How does a binder cover a row of exposed hydrophobic side chains while also accommodating the carboxylates around them and the backbone of a strand? That is the problem posed by this site on a dinitrogenase iron-molybdenum cofactor biosynthesis protein from Methanococcaceae. Every structure and outcome here is a computational prediction, untested by experiment.

The target sequence: MKIAIPMESDKICSHFGKSPYFLIAEIDDDKKEIVNTQIIDNVPCDGQGHGKAINILLNEKPDAILYINMGNNSIENLSKKSIELYKCETEEIDKNIKLYLEGKLEKIQN

The starting 77-residue minibinder: QEKLSKKEVRDLLILIKIQSRPGFYSSGNKKFKKELKKIAKEFKKKLKKGKFKESYKEAKKEFNKKFRKAYKKYKNQ

Structure prediction before any mutation:
């Protein structure tokens, strides 16, 4: 399973489409352990909007996205592609990853 | 010997900072947290001094191997 997280510095970026980069984490489903990570840069934010961020993430084929805020159009588009969306309450990445791995992070239903 | 690019060093420093947190492995053991900080400090020192001789992929594999080894060592304590 692969998750994507919008990042700014070492924290979850508060706005999905404005994040300078994404953390991509691969999880062993049986062990509930992260087995690989990588950083994917967002294309330069020049006001072209959220479509570029979505396209970058779709190329990585994530199964889920952990986010703080996301526009309704992005939620709708990502949900149509069978990508699970999990809303984070804090910007602390390790706390949210722990909650996700424990099944305690709020999944958004569309 | 290949040198890591500025972007590669940035990415490794970000990954080290994130993965040195015990919540990343779903564990809160105090000995594990201390060991993660030790590993992170070692790699950060090597990266800042330009002493990494491995490629980005090799550096990431070595770094992940040490964190996972620490996790396995302490997860049952």
């Amino acid at each position: 399973m692969k998750i994507a997280i919008p990042m700014e510095s070492d924290k979850i970026c508060s706005h999905f489409g404005k994040s300078p980069y994404f953390l991509i984490a691969e999880i062993d489903d049986d062990k509930k352990e992260i087995v690989n990570t990588q950083i994917i840069d967002n294309v330069p934010c020049d006001g072209q909007g959220h479509g570029k961020a979505i396209n970058i993430l779709l190329n990585e084929k994530p199964d889920a996205i952990l986010y703080i805020n996301m526009g309704n159009n992005s939620i709708e588009n990502l949900s149509k592609k069978s990508i699970e969306l999990y809303k984070c309450e804090t910007e602390e990445i390790d706390k949210n990853i722990k909650l996700y791995l424990e099944g305690k992070l709020e999944k958004i239903q569309n | 010997q290949e040198k890591l690019s500025k972007k590669e060093v940035r990415d490794l420093l970000i990954l080290i900072k994130i993965q040195s947190r015990p919540g990343f492995y779903s564990s809160g053991n105090k000995k594990f947290k201390k060991e993660l900080k030790k590993i992170a400090k070692e790699f950060k020192k090597k990266l800042k001094k330009g002493k990494f001789k491995e490629s980005y992929k090799e550096a990431k594999k070595e770094f992940n191997k040490k964190f996972r080894k620490a996790y396995k060592k302490y997860k049952n304590q």

Residues belong to the binder unless marked as the target's. Each trial modifies the current lead, and its substitutions carry forward only if it improves on that lead.

Should D11→K, K48→E and F63→I go into the affinity-maturation round? D11, in helix 1, rests against target I39 near the like charge of target D41; the other two make no lasting contact. Yes, predicted binding improves, and all three enter the current lead. K11 forms a salt bridge with target D41 and lies against target Y21 and I39. Turning repulsion into attraction is the likely gain, though this substitution is not isolated.

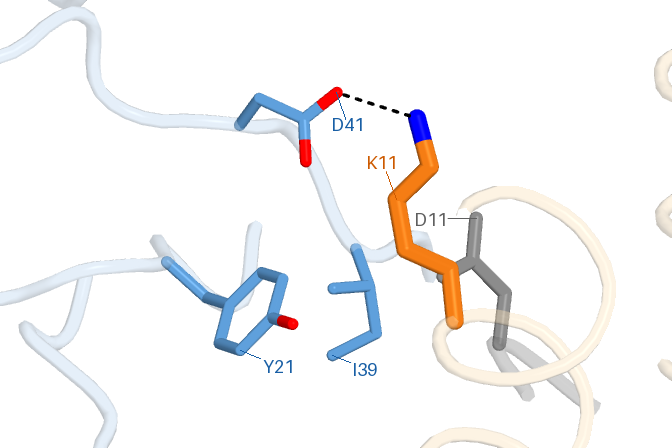
D11→K beside target Y21, I39 and D41, with the old side chain gray, the new one orange and target residues blue. Only one of the repeated predictions is pictured each time, with dashes for its possible hydrogen bonds; only those that persist from model to model count as bonds in the text.

Would you expect R21→N, G23→M and Y71→I to loosen the binder's hold? In the loop, R21 pairs with target D10, E92 and D94, and G23 grazes target D94; Y71, in helix 3, hydrogen-bonds to target E33. Yes, the modelled hold loosens. N21 keeps only a hydrogen bond to target D94, M23 meets target K98, I71 hardly reaches the surface, and the pose shifts. Losing partners for the acidic residues may be responsible.

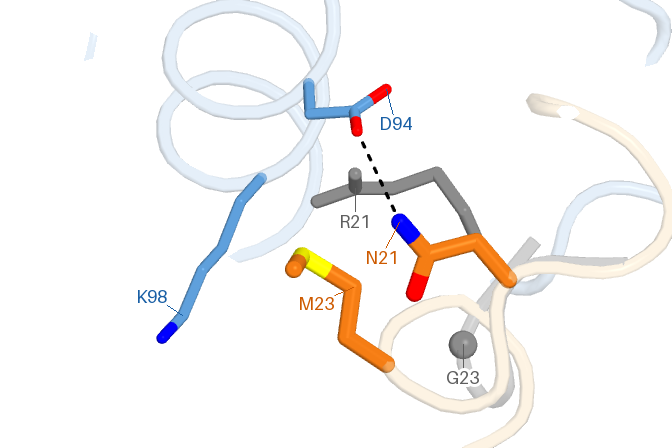
R21→N and G23→M near target D94 and K98, with the old binder overlaid on the new pose.

Could you check whether R10→K, R21→F and F24→Y give the target a stronger partner? R10 brushes target Y21, R21 holds three salt bridges, and loop residue F24 sits on target I34 and I97. No, the predicted partner is far weaker. The binder shifts, K10 has no stable contact, F21 leans on target D94, and Y24 hydrogen-bonds to that residue's backbone. A phenyl ring probably serves carboxylates poorly, though the added hydroxyl could also matter.

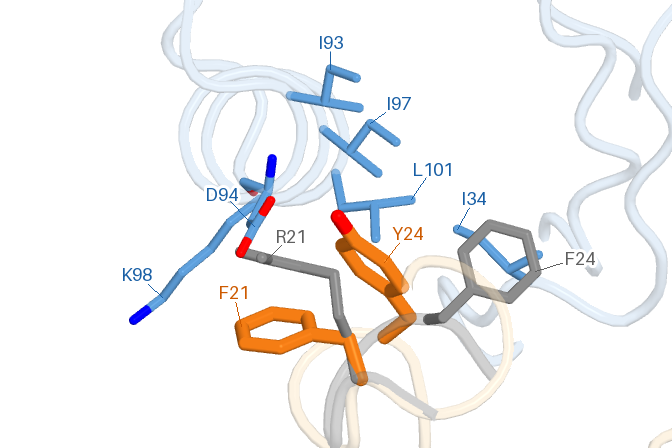
F24→Y and R21→F near target I34, D94 and I97, with the old binder overlaid on the new pose.

Is it true that Y25→W, at a loop position that only skims target I34, leaves binding unaffected? No, predicted binding rises sharply, and W25 joins the current lead. The indole packs against target I34, and neighboring F24 gains a backbone hydrogen bond to target D94. The larger ring probably covers hydrophobic surface that tyrosine scarcely reaches.

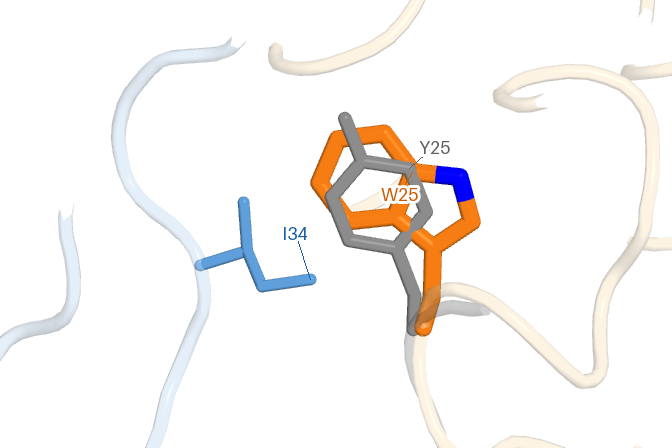
Y25→W beside target I34.

Would ordering K11→Y give a better binder? K11 touches target Y21 and I39 and pairs with target D41. No, the prediction is a worse binder. Y11 keeps the packing but trades the salt bridge for a hydrogen bond, suggesting that positive charge helps here.

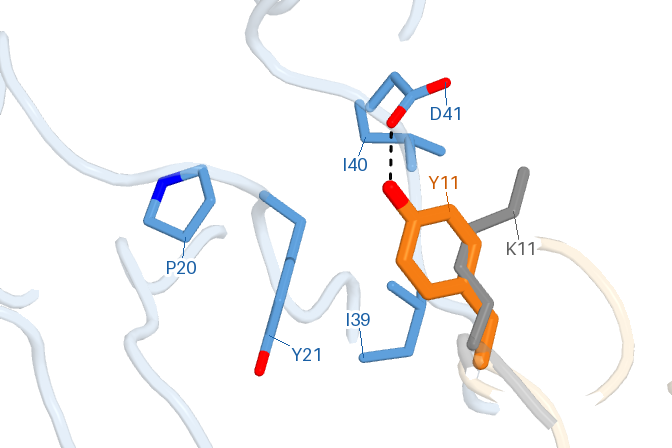
K11→Y among target Y21, I39 and D41.

Should R10→W, where helix 1 brushes target Y21, go into the next round? No, it is predicted to undermine binding. W10 settles against target Y21, but K11 loses that contact and Y56 loses its hydrogen bond to the target I39 backbone. The bulky ring may displace more useful interactions.

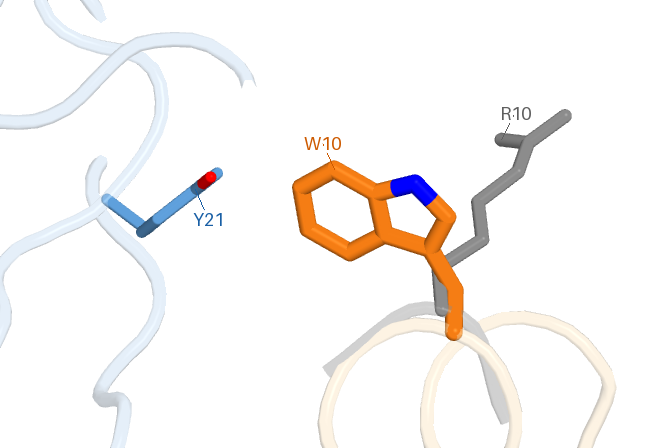
R10→W beside target Y21.

Would you expect L13→K, S20→A and N64→T to loosen the hold? Only N64, in helix 3, has a steady contact, a hydrogen bond to the target T37 backbone. Yes, the computed hold loosens greatly. T64 touches target N36 and still bonds to target T37, but Y56 loses its bond to the strand and I18 leaves target M7. Branched threonine might reseat helix 3, although the cause is not isolated.

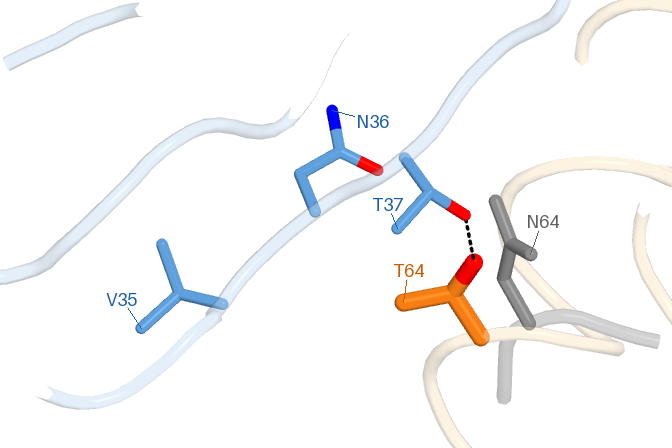
N64→T near target V35, N36 and T37.

Do S20→A, G28→D and K34→R, all at positions without lasting target contact, give the target a stronger partner? No, the predicted partner is equivalent, so the current lead stays. The new residues also stay clear of the target. This hints that S20→A is not the main problem in the previous trial.

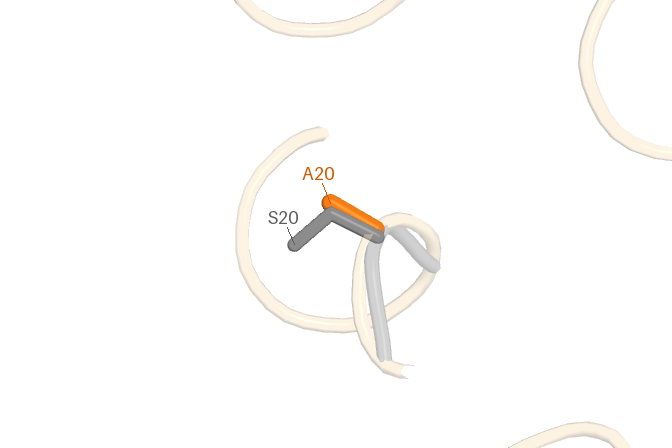
S20→A, with no target residue near enough to draw.

Is binding unaffected by Q1→P, K60→S and N64→T? Q1 is off the interface, while K60 and N64 hydrogen-bond from helix 3 to target Q38 and T37. No, predicted binding drops. P1 remains uninvolved, S60 only grazes the strand, and T64 again meets target N36 and T37. Serine may be too short to replace lysine, and threonine may share the blame.

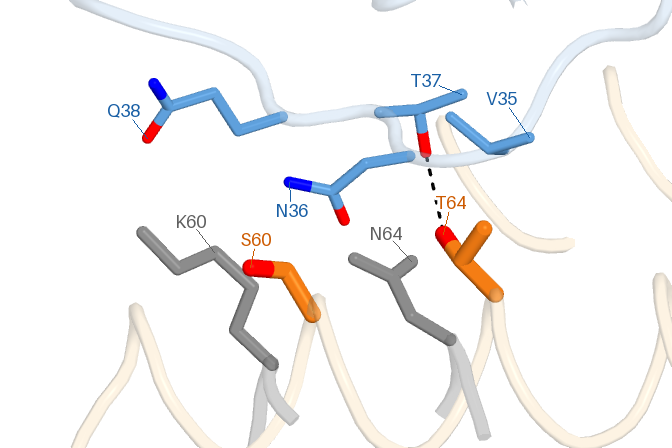
N64→T and K60→S along target N36, T37 and Q38.

Would ordering I14→R improve the binder, given that I14 in helix 1 lies against target S9, Y21 and I39? No, an equivalent binder is expected. R14 retains only target Y21, K11 loses its salt bridge, and I18 moves from target M7 to target L23. The contacts do not explain why these losses cost so little.

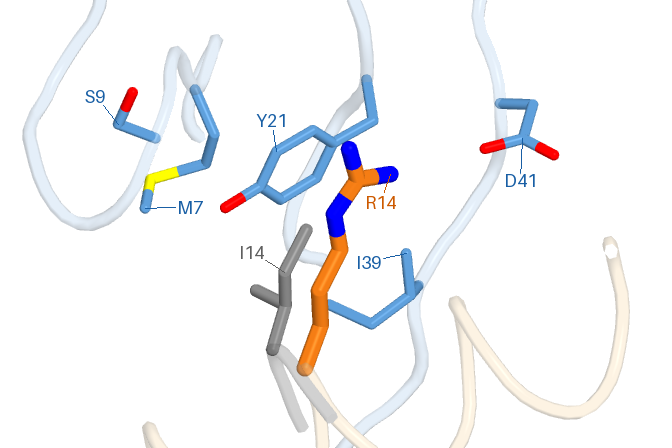
I14→R among target S9, Y21, I39 and D41.

Should Q19→N, E54→A and N64→T advance? Q19 skims target T37, N64 bonds to that residue's backbone, and E54 has no regular partner. No, they weaken predicted binding. N19 and T64 both hydrogen-bond to target T37, so the contacts offer no clear reason. N64→T is common to three setbacks, which makes it suspect without isolating it.

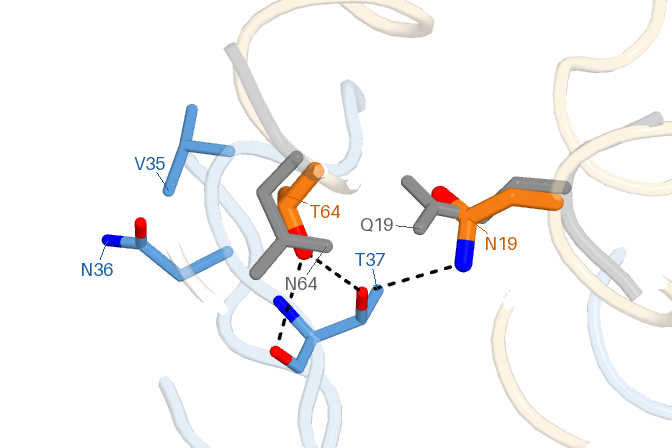
N64→T and Q19→N near target V35, N36 and T37.

Would you expect G23→L, where the loop just grazes target D94, to loosen the hold? Yes, the modelled hold is far looser. L23 lands on target I34, the binder shifts, and K11 and I14 both leave target I39. Since G23→M also accompanies a shift, the loop probably depends on glycine's small size or backbone freedom.

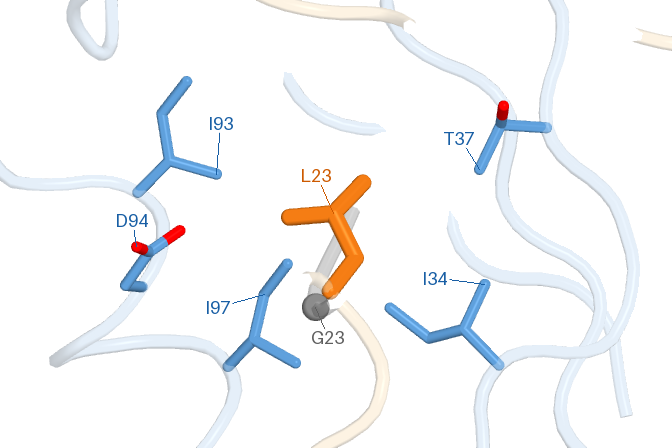
G23→L near target I34, D94 and I97, with the old binder overlaid on the new pose.

Could K7→A, K17→A and Y56→F make a stronger partner? K7 brushes target D41, K17 forms a salt bridge with target D10, and Y56 bonds to the target I39 backbone. No, the predicted partner is much weaker. None of the replacements holds a contact. Removing the charge at 17 and the hydroxyl at 56 probably matters most, in unknown proportions.

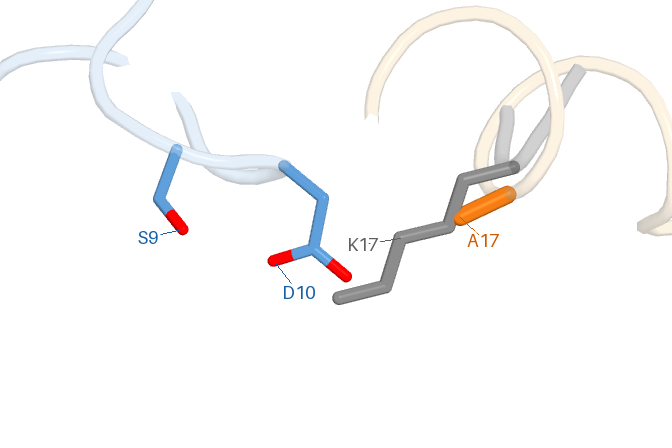
K17→A beside target S9 and D10.

Is it true that K7→Y, W25→F and K60→S leave binding unchanged? K7 brushes target D41, W25 covers target I34, and K60 bonds to target Q38. No, computed binding falls steeply. The pose moves, Y7 and F25 make only glancing contact, and S60 has no steady partner. Given the effect of Y25→W alone, the smaller ring is a likely contributor.

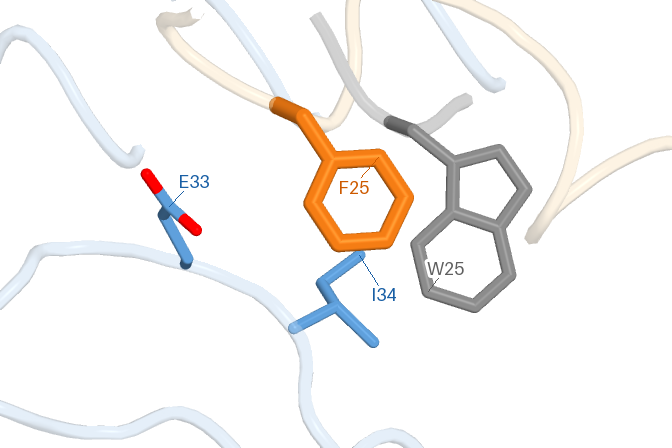
W25→F beside target E33 and I34.

Would ordering R10→H, R21→M and Y56→F give a better binder? R10 skims target Y21, R21 pairs with target D10 and D94, and Y56 bonds to the strand. No, a far worse one is predicted. H10 and F56 lack stable contacts, while M21 touches target D94 without balancing its charge. The lost salt bridges and hydroxyl are both plausible causes.

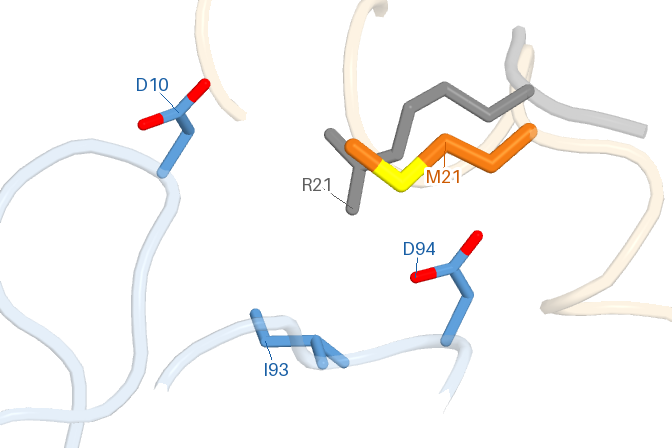
R21→M near target D10, I93 and D94.

Should F24→S go forward, replacing a ring that sits on target I34, T37 and I97? No, it severely undermines predicted binding. The binder shifts, leaving S24 only glancing contacts with target K32, E33 and L101. The ring probably anchors the loop in a hydrophobic patch that small, polar serine cannot fill.

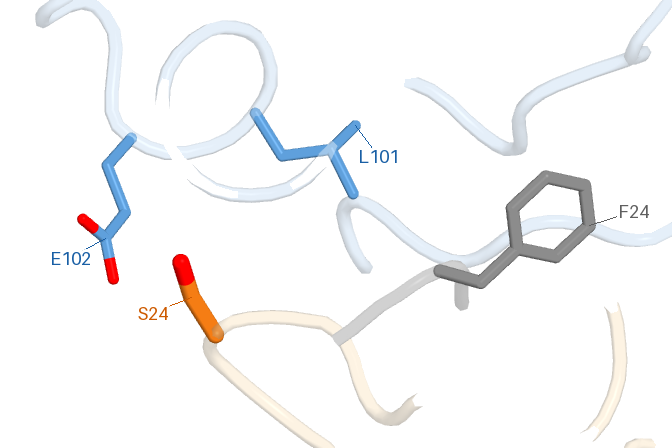
F24→S near target L101 and E102, with the old binder overlaid on the new pose.

Would you expect K11→H, K60→Q and A70→L to loosen the hold? K11 pairs with target D41, K60 bonds to target Q38, and A70 is off the interface. Yes, the predicted hold loosens greatly. H11 offers target D41 a hydrogen bond in place of the salt bridge, Q60 bonds to the target I39 backbone, and L70 stays clear. Histidine's mostly neutral ring may account for part of the loss.

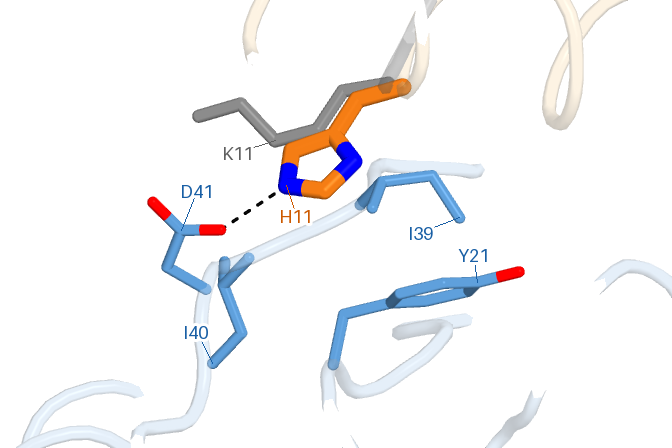
K11→H among target Y21, I39 and D41.

Could you check whether R10→E, R68→Y and K75→E make a stronger partner? R10 skims target Y21; in helix 3, R68 rests on target V35, and K75 pairs with target E33 near target K31. No, the modelled partner is equivalent. E10 and Y68 hydrogen-bond to target Y21 and E33, respectively. E75 faces the like charge of target E33, but K72 takes over the salt bridge, so gains and losses may cancel.

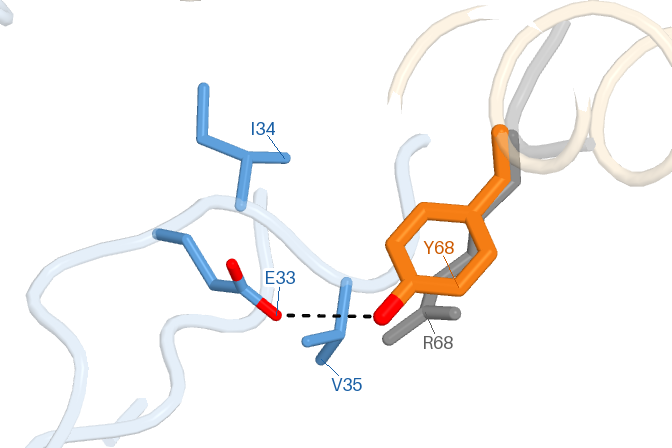
R68→Y beside target E33, I34 and V35.

The best design overall carries D11→K, Y25→W, K48→E and F63→I, and is predicted to bind far better than the start, with a confidently modelled interface.

Its sequence: QEKLSKKEVRKLLILIKIQSRPGFWSSGNKKFKKELKKIAKEFKKKLEKGKFKESYKEAKKEINKKFRKAYKKYKNQ

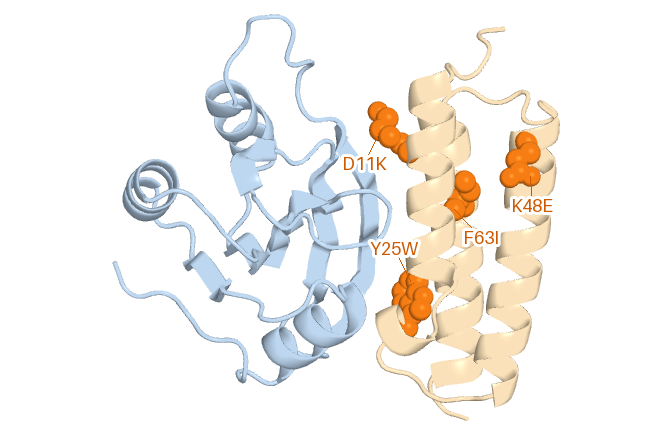
The whole final complex, with the target pale blue, the binder pale orange and side chains that differ from the start as orange spheres.

The predictions favor an aromatic anchor in the loop: phenylalanine at 24 on target I34, T37 and I97, tryptophan at 25 on target I34, and glycine before them. Along helix 1, I14, L15 and I18 cover the surface around target M7, Y21 and I39, although position 14 tolerates arginine. Around this core they favor positive charges, with K11 facing target D41, K17 facing target D10, and R21 spanning target D10 and D94. Helix 3 supplies hydrogen bonds from Y56, K60 and N64 to the target strand from T37 to I39. Support for those three, and for K17 and R21, comes only from combined substitutions.

The predictions argue against shrinking either loop aromatic, adding bulk at 23, placing tryptophan at 10, neutralizing the charges at 11, 17 and 21, or trimming the polar groups that reach the strand.